# Fitting a minibinder to a Chlorella helicase domain

How can a small helical protein cover a greasy patch while satisfying the charges around it? This site, on a helicase C-terminal domain-containing protein from the Chlorella clade, mixes alanine, valine and leucine with acidic and basic side chains. Burying nonpolar surface is generally favorable, but burying an unpartnered charge is costly.

Target: MDNSKGHALRQFYVAVSSAENKLATLLDLLRAFEAAAPLALVACCGSRDSLDAVVAAVASVPHCRVWVLHAELSEREVEATVRHYRAACQPHPRHQQQQHAQQPADGQAPLPQPHQQQQAAGGGDGGEQQGRRRRPLADGEEGELSPREAARRVAAAKPFVAVLAATDACLRVLPKELLPLSPTLLISYDLPTRKDVYLRRISHVLGSRSSAGGQRLAVTFACAGQLDEFRQVEEFSEKPIEEMPVHVSDIFAAPA

Starting binder, 63 residues: MFDVEKVTDEKDLFRLRHKVWRAYRREARELKDPEERRELRKYYQKRARELYAEARRRIRRRR

Structure prediction before any mutation:
Amino acid sequence: MDNSKGHALRQFYVAVSSAENKLATLLDLLRAFEAAAPLALVACCGSRDSLDAVVAAVASVPHCRVWVLHAELSEREVEATVRHYRAACQPHPRHQQQQHAQQPADGQAPLPQPHQQQQAAGGGDGGEQQGRRRRPLADGEEGELSPREAARRVAAAKPFVAVLAATDACLRVLPKELLPLSPTLLISYDLPTRKDVYLRRISHVLGSRSSAGGQRLAVTFACAGQLDEFRQVEEFSEKPIEEMPVHVSDIFAAPA
Amino acid sequence: MFDVEKVTDEKDLFRLRHKVWRAYRREARELKDPEERRELRKYYQKRARELYAEARRRIRRRR
Repeated sequence: MDNSKGHALRQFYVAVSSAENKLATLLDLLRAFEAAAPLALVACCGSRDSLDAVVAAVASVPHCRVWVLHAELSEREVEATVRHYRAACQPHPRHQQQQHAQQPADGQAPLPQPHQQQQAAGGGDGGEQQGRRRRPLADGEEGELSPREAARRVAAAKPFVAVLAATDACLRVLPKELLPLSPTLLISYDLPTRKDVYLRRISHVLGSRSSAGGQRLAVTFACAGQLDEFRQVEEFSEKPIEEMPVHVSDIFAAPA
Repeated sequence: MFDVEKVTDEKDLFRLRHKVWRAYRREARELKDPEERRELRKYYQKRARELYAEARRRIRRRR
């Protein structure tokens, strides 16, 4: 019993009046999570119809980006999707940064590589202007940014909520190299219908204590007409699931 | 206004919880002042506890 303390799973439920209200409730939750961005979550759906509805809804939320896992994807597509999701969730854009880090972050790399594809964004400016030095480059002046300033802007890019929406069917067949998905939060948009589905969501999305050492968080949507099914999920969990606090960001606070 | 007097079973309590949560979210979205938001949060935390306790008492009386 107590040997699982380091694997403690904090679970909350969102009460929903009826199935018709689930999508609107998800949207309200995602809007509330804007303040918690950057935030990575995985939404588990029990059917393709639920997946399609969730994906369309998340795509309509400006501060959200959505990735999709369903059974019709090839293994290569699944791997690419998971890797892209993880890269987008990293707080340090390390892989691209390695090539350019030396120039942007500390203003060191005056060696703007030829990706002077500085993209337009960079307008290839500057040189002359002077800016500031050189290697600095110059101080940017208003319309143009030094590499150091550009790196700061990239680092301050608007945070978003990353949503990986997945069916249980796809979760079941994910390659082990991709597991666990390790978001901050698991959302069970549809109740798991069996204990093995429940346990797979926990293991494949949140992992075990040894995978991260961090807190594992889950939110479950439960409709008033699904009370028996919800109590069954509490049995799968072997403990009661707490009500979601009215101020939903409280779930991210460390327990006392 | 929350209709706690209509609560007869746990399904009604789930519906009440949903209404309280939505009301809080709607009102919180319209406030920009951090202090007003904090007071709204306190109000709803207290109000929710009171409503749910009353709802549970009503459910017990009908059993």

All structures and effects come from comparing computed models, not from measurement. Each variant edits the template, the best binder so far. Target residues are labelled as such; all others are the binder's.

## E10L+A48L

What consequence does E10L+A48L have for predicted binding?

Result: It becomes much weaker, and the binder cannot be placed reliably. In the first helix, leucine cannot replace E10's salt bridge to target R231. In the second, it adds bulk where A48 grazes target V246. Either could be responsible.

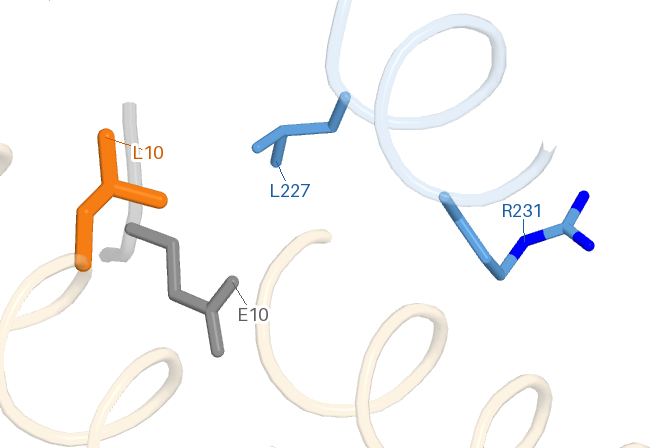
E10L near target L227 and R231, with the old side chain gray, the new one orange and target residues blue. In every panel, a dashed line is a polar contact in that particular model; the description keeps to bonds found in a majority of the models.

## W21F+R25Q+R41H+Y52R

How does modelled binding shift with W21F+R25Q+R41H+Y52R?

Result: It shifts upward, and this variant becomes the template. The smaller F21 keeps target T25, V246 and V248 but releases D28 and L29. Q25 trades target A32 for D28 and a hydrogen bond to the V246 backbone, while R22 gains a salt bridge to target D28.

On the second helix, H41 hydrogen-bonds to target D250 in place of a salt bridge, and R52 turns simple contact with target E243 into a charge pair. Better polar pairing may explain the gain, though no edit is isolated.

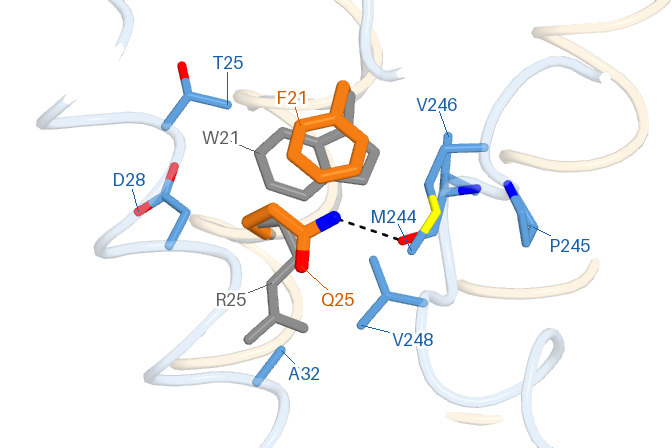
W21F and R25Q among target T25, D28, A32, V246 and V248.

## F14M+R22W+Q25T+H41I

How does F14M+R22W+Q25T+H41I compare with the template in predicted affinity?

Result: It falls far short, with no dependable placement. Flexible methionine replaces a first-helix ring lying against target Y13, A15, A222, A224, L227 and F230. The other edits remove the side chains bonded to target D28, V246 and D250, so several supports probably fail together.

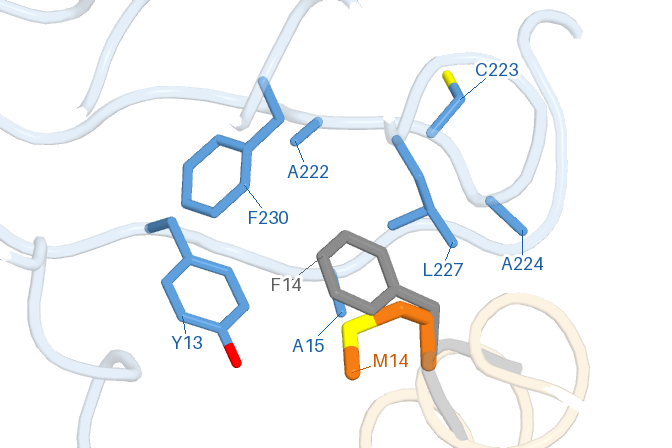
F14M, overlaid on the earlier pose, near target Y13, A15, L227 and F230.

## F14H+F21A+Q45S

What's the computed binding outcome of F14H+F21A+Q45S?

Result: A large reduction, leaving the pose uncertain. Histidine brings polarity to F14's hydrophobic patch, and alanine removes the ring against target V246 and V248. These losses likely outweigh shortening Q45, which only brushes target D250.

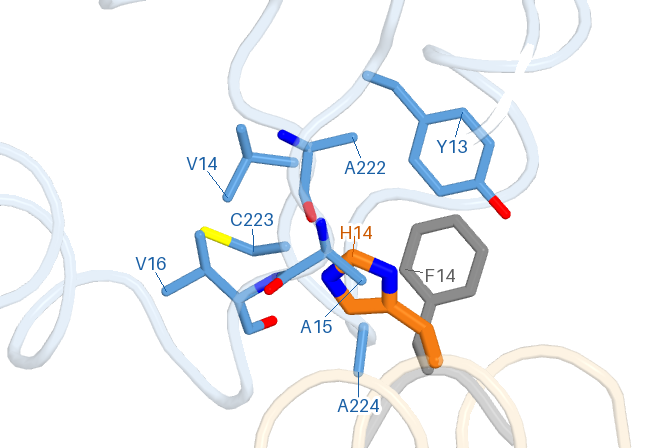
F14H, overlaid on the earlier pose, near target Y13, A15 and A222.

## Q25S+Y44L

Is Q25S+Y44L predicted to make a better binder?

Result: No, a much worse one. S25, apparently too short, loses target D28 and the hydrogen bond to the V246 backbone. L44, on the second helix, skims target V246 just as tyrosine does. Contacts also rearrange around F14 and F21, so the lost bond is only one possible cause.

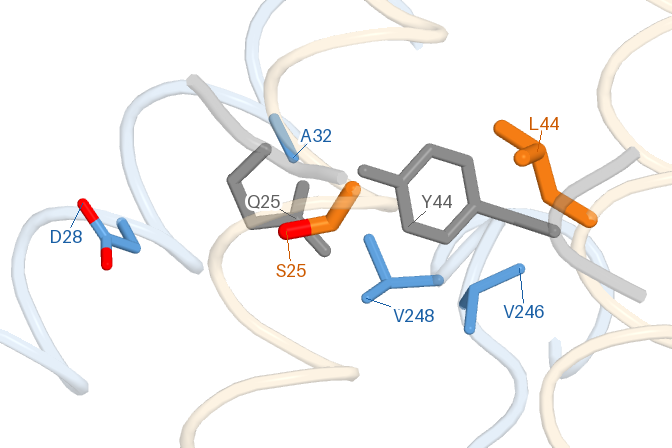
Q25S and Y44L near target D28, V246 and V248.

## D3E+L13Y

Is the predicted effect of D3E+L13Y on affinity positive, negative or null?

Result: Positive, and both edits join the template. Loop position 3 has no lasting target contact either way. On the first helix, L13 has none, but tyrosine reaches target E243 and hydrogen-bonds to it, making this the likelier contributor. R17 also gains a hydrogen bond to the backbone of target M244.

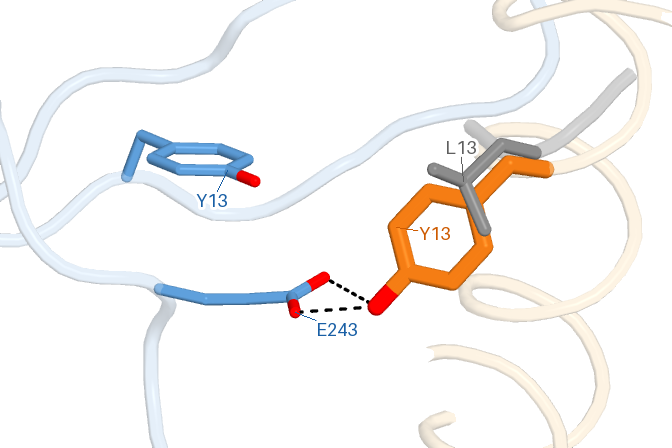
Binder L13Y near target Y13 and E243.

## R17F+R29N

What does R17F+R29N do to modelled binding?

Result: It weakens it greatly, and no convincing complex forms. Phenylalanine cannot reproduce R17's salt bridge to target E243 or its bond to the M244 backbone. Further along the first helix, asparagine removes R29's like-charge encounter with target R31, but also its salt bridge to D28.

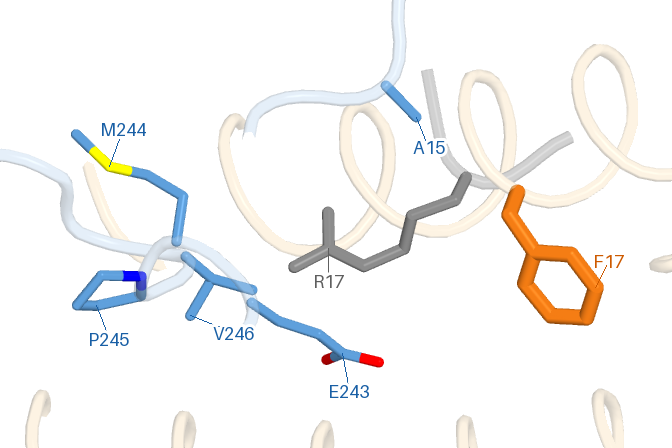
R17F near target A15, E243 and M244.

## Y13Q+F21I+R29N

Which way does predicted binding move with Y13Q+F21I+R29N?

Result: Sharply downward, with the binder's position unresolved. Glutamine may not reach target E243 as tyrosine does. Isoleucine keeps position 21 hydrophobic, but its branched shape may suit target V14 and V248 less than a ring. The charge pair with target D28 is again removed at 29.

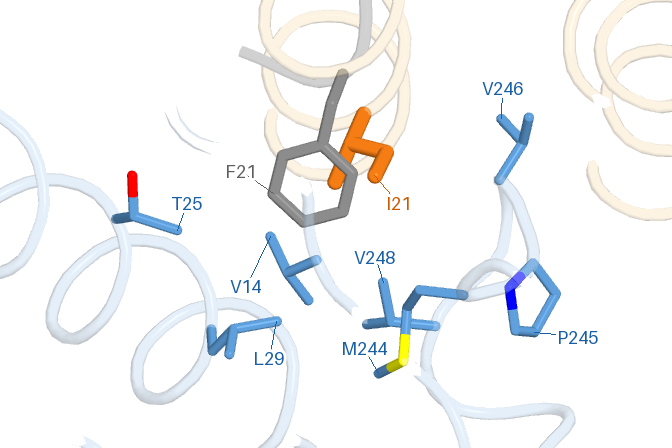
F21I near target V14, V246 and V248.

## K11R+R17E+R22D+R29Y

How does K11R+R17E+R22D+R29Y measure up in expected affinity?

Result: Far below the template, without a trustworthy pose. K11R conserves charge beside target A224. However, R17E and R22D would set acids against target E243 and D28, plausibly turning attraction into repulsion, and R29Y removes another partner for target D28.

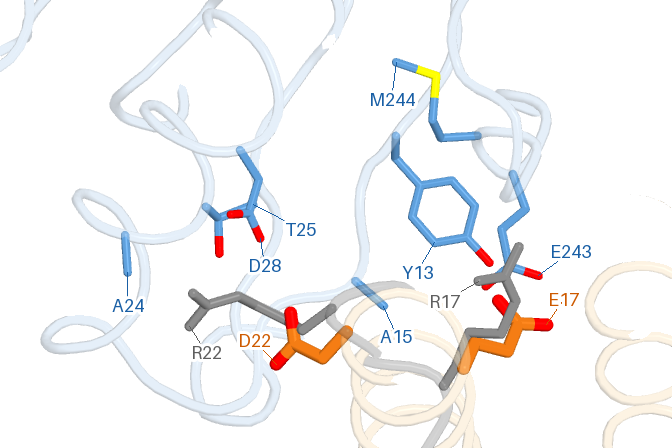
R17E and R22D, overlaid on the earlier pose, near target D28 and E243.

## Y13W+H18R

What's the predicted outcome of Y13W+H18R?

Result: A reduction in binding. Tryptophan loses the hydrogen bond to target E243. H18, midway along the first helix, nestles against target A15, V16, S17 and N21 and hydrogen-bonds to S17 and T25. Arginine exchanges all this for a salt bridge to target D28, and E10 loses target R231. The new charge pair apparently cannot repay these losses.

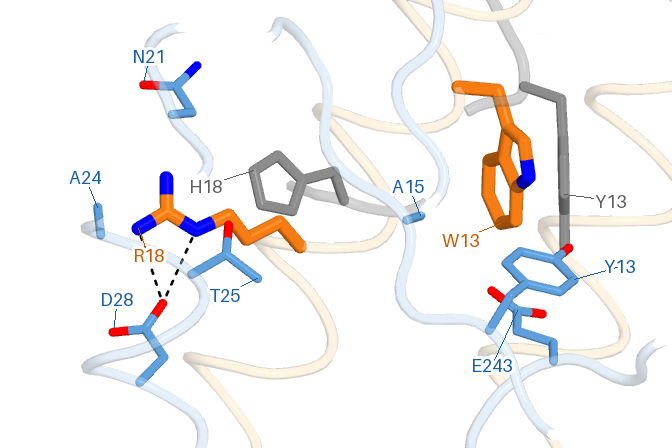
H18R and Y13W near target A15, N21, T25, D28 and E243.

## F14A+R17Y+R29Y+A48K

Does F14A+R17Y+R29Y+A48K improve the modelled binder?

Result: No, it is far worse and finds no clear binding mode. Alanine would leave F14's patch largely uncovered, and the tyrosines cannot form salt bridges with target E243 and D28. Lysine adds a long, charged chain near nonpolar target V246.

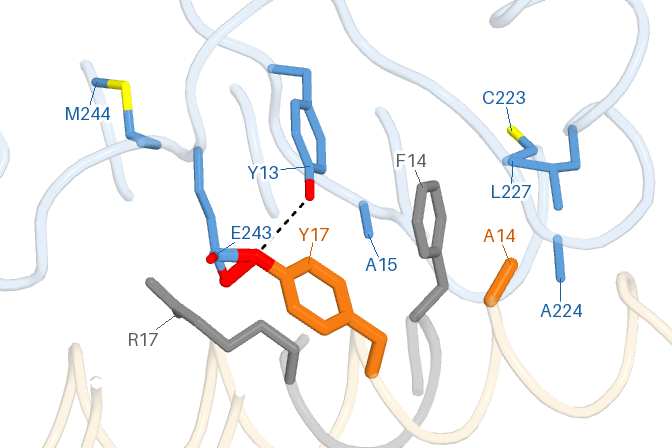
F14A and R17Y near target Y13, A15, L227 and E243.

## R15F+A28Y+R62A

Is the computed effect of R15F+A28Y+R62A on affinity positive, negative or null?

Result: Positive, giving a new template. R15 only grazes target S17, whereas phenylalanine rests against S17 and A224. Y28 reaches target H247, with which alanine has no steady contact. F21 also regains target V246, and H41 its bond to target D250. Position 62 stays clear of the target, so the added first-helix rings probably drive the gain.

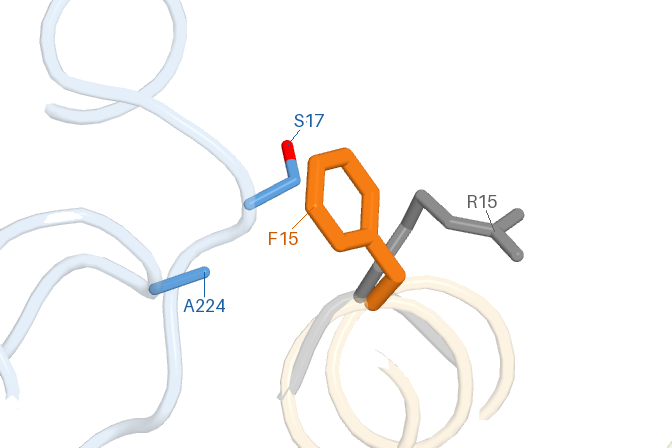
R15F beside target S17 and A224.

## F14P+R52H

What consequence is expected for binding from F14P+R52H?

Result: It becomes much weaker, and the pose is in doubt. Proline removes F14's ring and may distort the first helix. Histidine, shorter and mostly neutral, is unlikely to preserve R52's salt bridge to target E243.

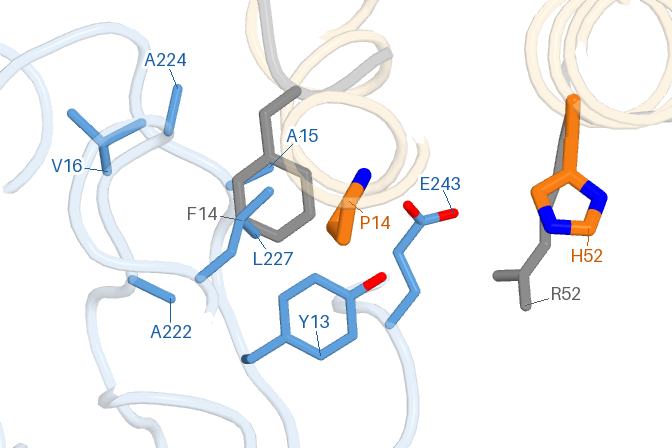
F14P and R52H, overlaid on the earlier pose, near target A15, L227 and E243.

## K11M+Y13E+R29M

How does predicted binding shift with K11M+Y13E+R29M?

Result: Steeply downward, with no reliable placement. Methionine might preserve K11's contact with target A224, but cannot supply R29's charge to target D28. Glutamate at 13 replaces a hydrogen-bond donor with a charge that likely repels target E243.

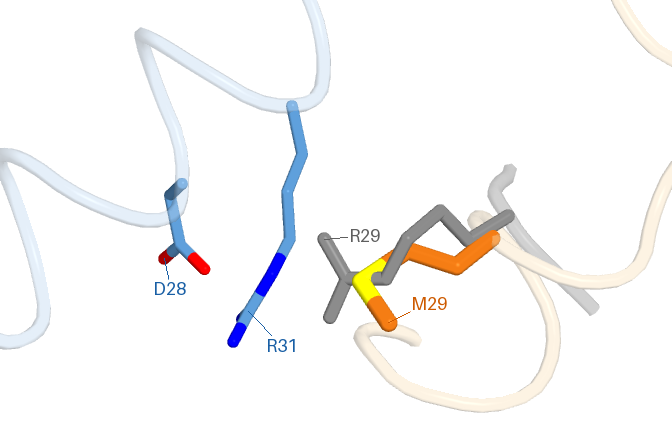
R29M, overlaid on the earlier pose, near target D28 and R31.

## R22K+Y44L

How does R22K+Y44L compare with the template in modelled affinity?

Result: It falls far short. Lysine keeps the charge but loses the salt bridge to target D28, perhaps lacking arginine's reach. H18 loses target A15, and H41 its bond to target D250. L44 still just brushes target V246, yet both variants carrying Y44L fare badly, so it may have a cost that contacts do not explain.

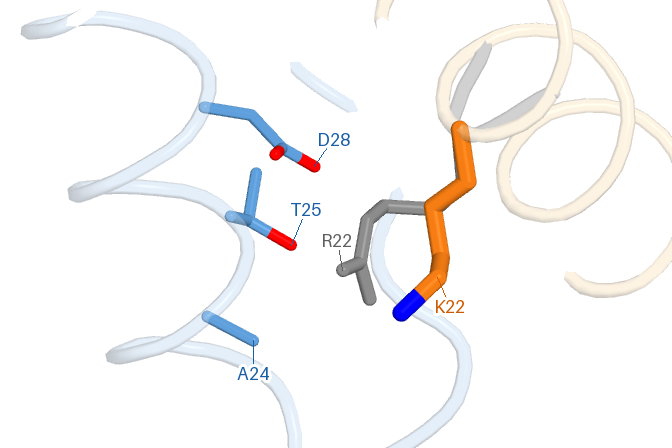
R22K near target A24, T25 and D28.

## F14T+F21Y+Y28F+R52E

What's the expected binding outcome of F14T+F21Y+Y28F+R52E?

Result: A large reduction, with the complex poorly defined. Threonine offers little cover for F14's patch, Y21 would bring a hydroxyl toward target V246 and V248, and E52 would face the like charge of target E243. Y28F, which keeps a ring for target H247, seems the mildest edit.

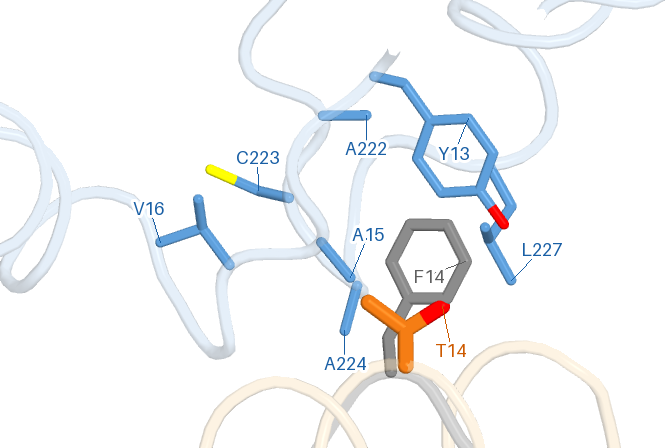
F14T, overlaid on the earlier pose, near target Y13, A15, A222 and L227.

## What this target wants

The best design carries D3E+L13Y+R15F+W21F+R25Q+A28Y+R41H+Y52R+R62A. It is predicted to bind far better than the start, with a confidently modelled interface.

Final binder: MFEVEKVTDEKDYFFLRHKVFRAYQREYRELKDPEERRELHKYYQKRARELRAEARRRIRRAR

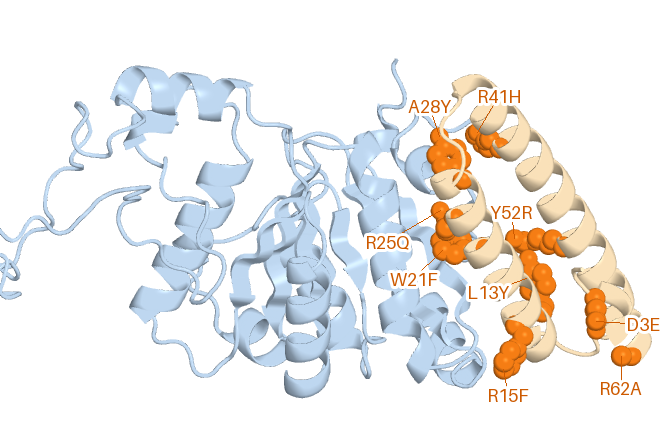
The final complex, with the target pale blue, the binder pale orange and side chains that differ from the start as orange spheres.

Because edits come in groups, individual preferences are inferred. The predictions favor an aromatic face on the first helix: F14 on the patch around target A15 and L227, F21 against target V246 and V248, F15 by target A224, and Y24 and Y28 at target H247.

Around these rings, they favor matched polar partners. R17, R52 and the binder's Y13 serve target E243, R22 and R29 pair with target D28, and E10 pairs with target R231. Hydrogen bonds link H18 to target S17 and T25, Q25 to the target V246 backbone, and H41 to target D250.

The predictions argue against replacing F14, taking the ring from 21, shortening Q25, or setting acids opposite target D28 and E243. Even conservative-looking edits, such as R22K and Y44L, call for caution.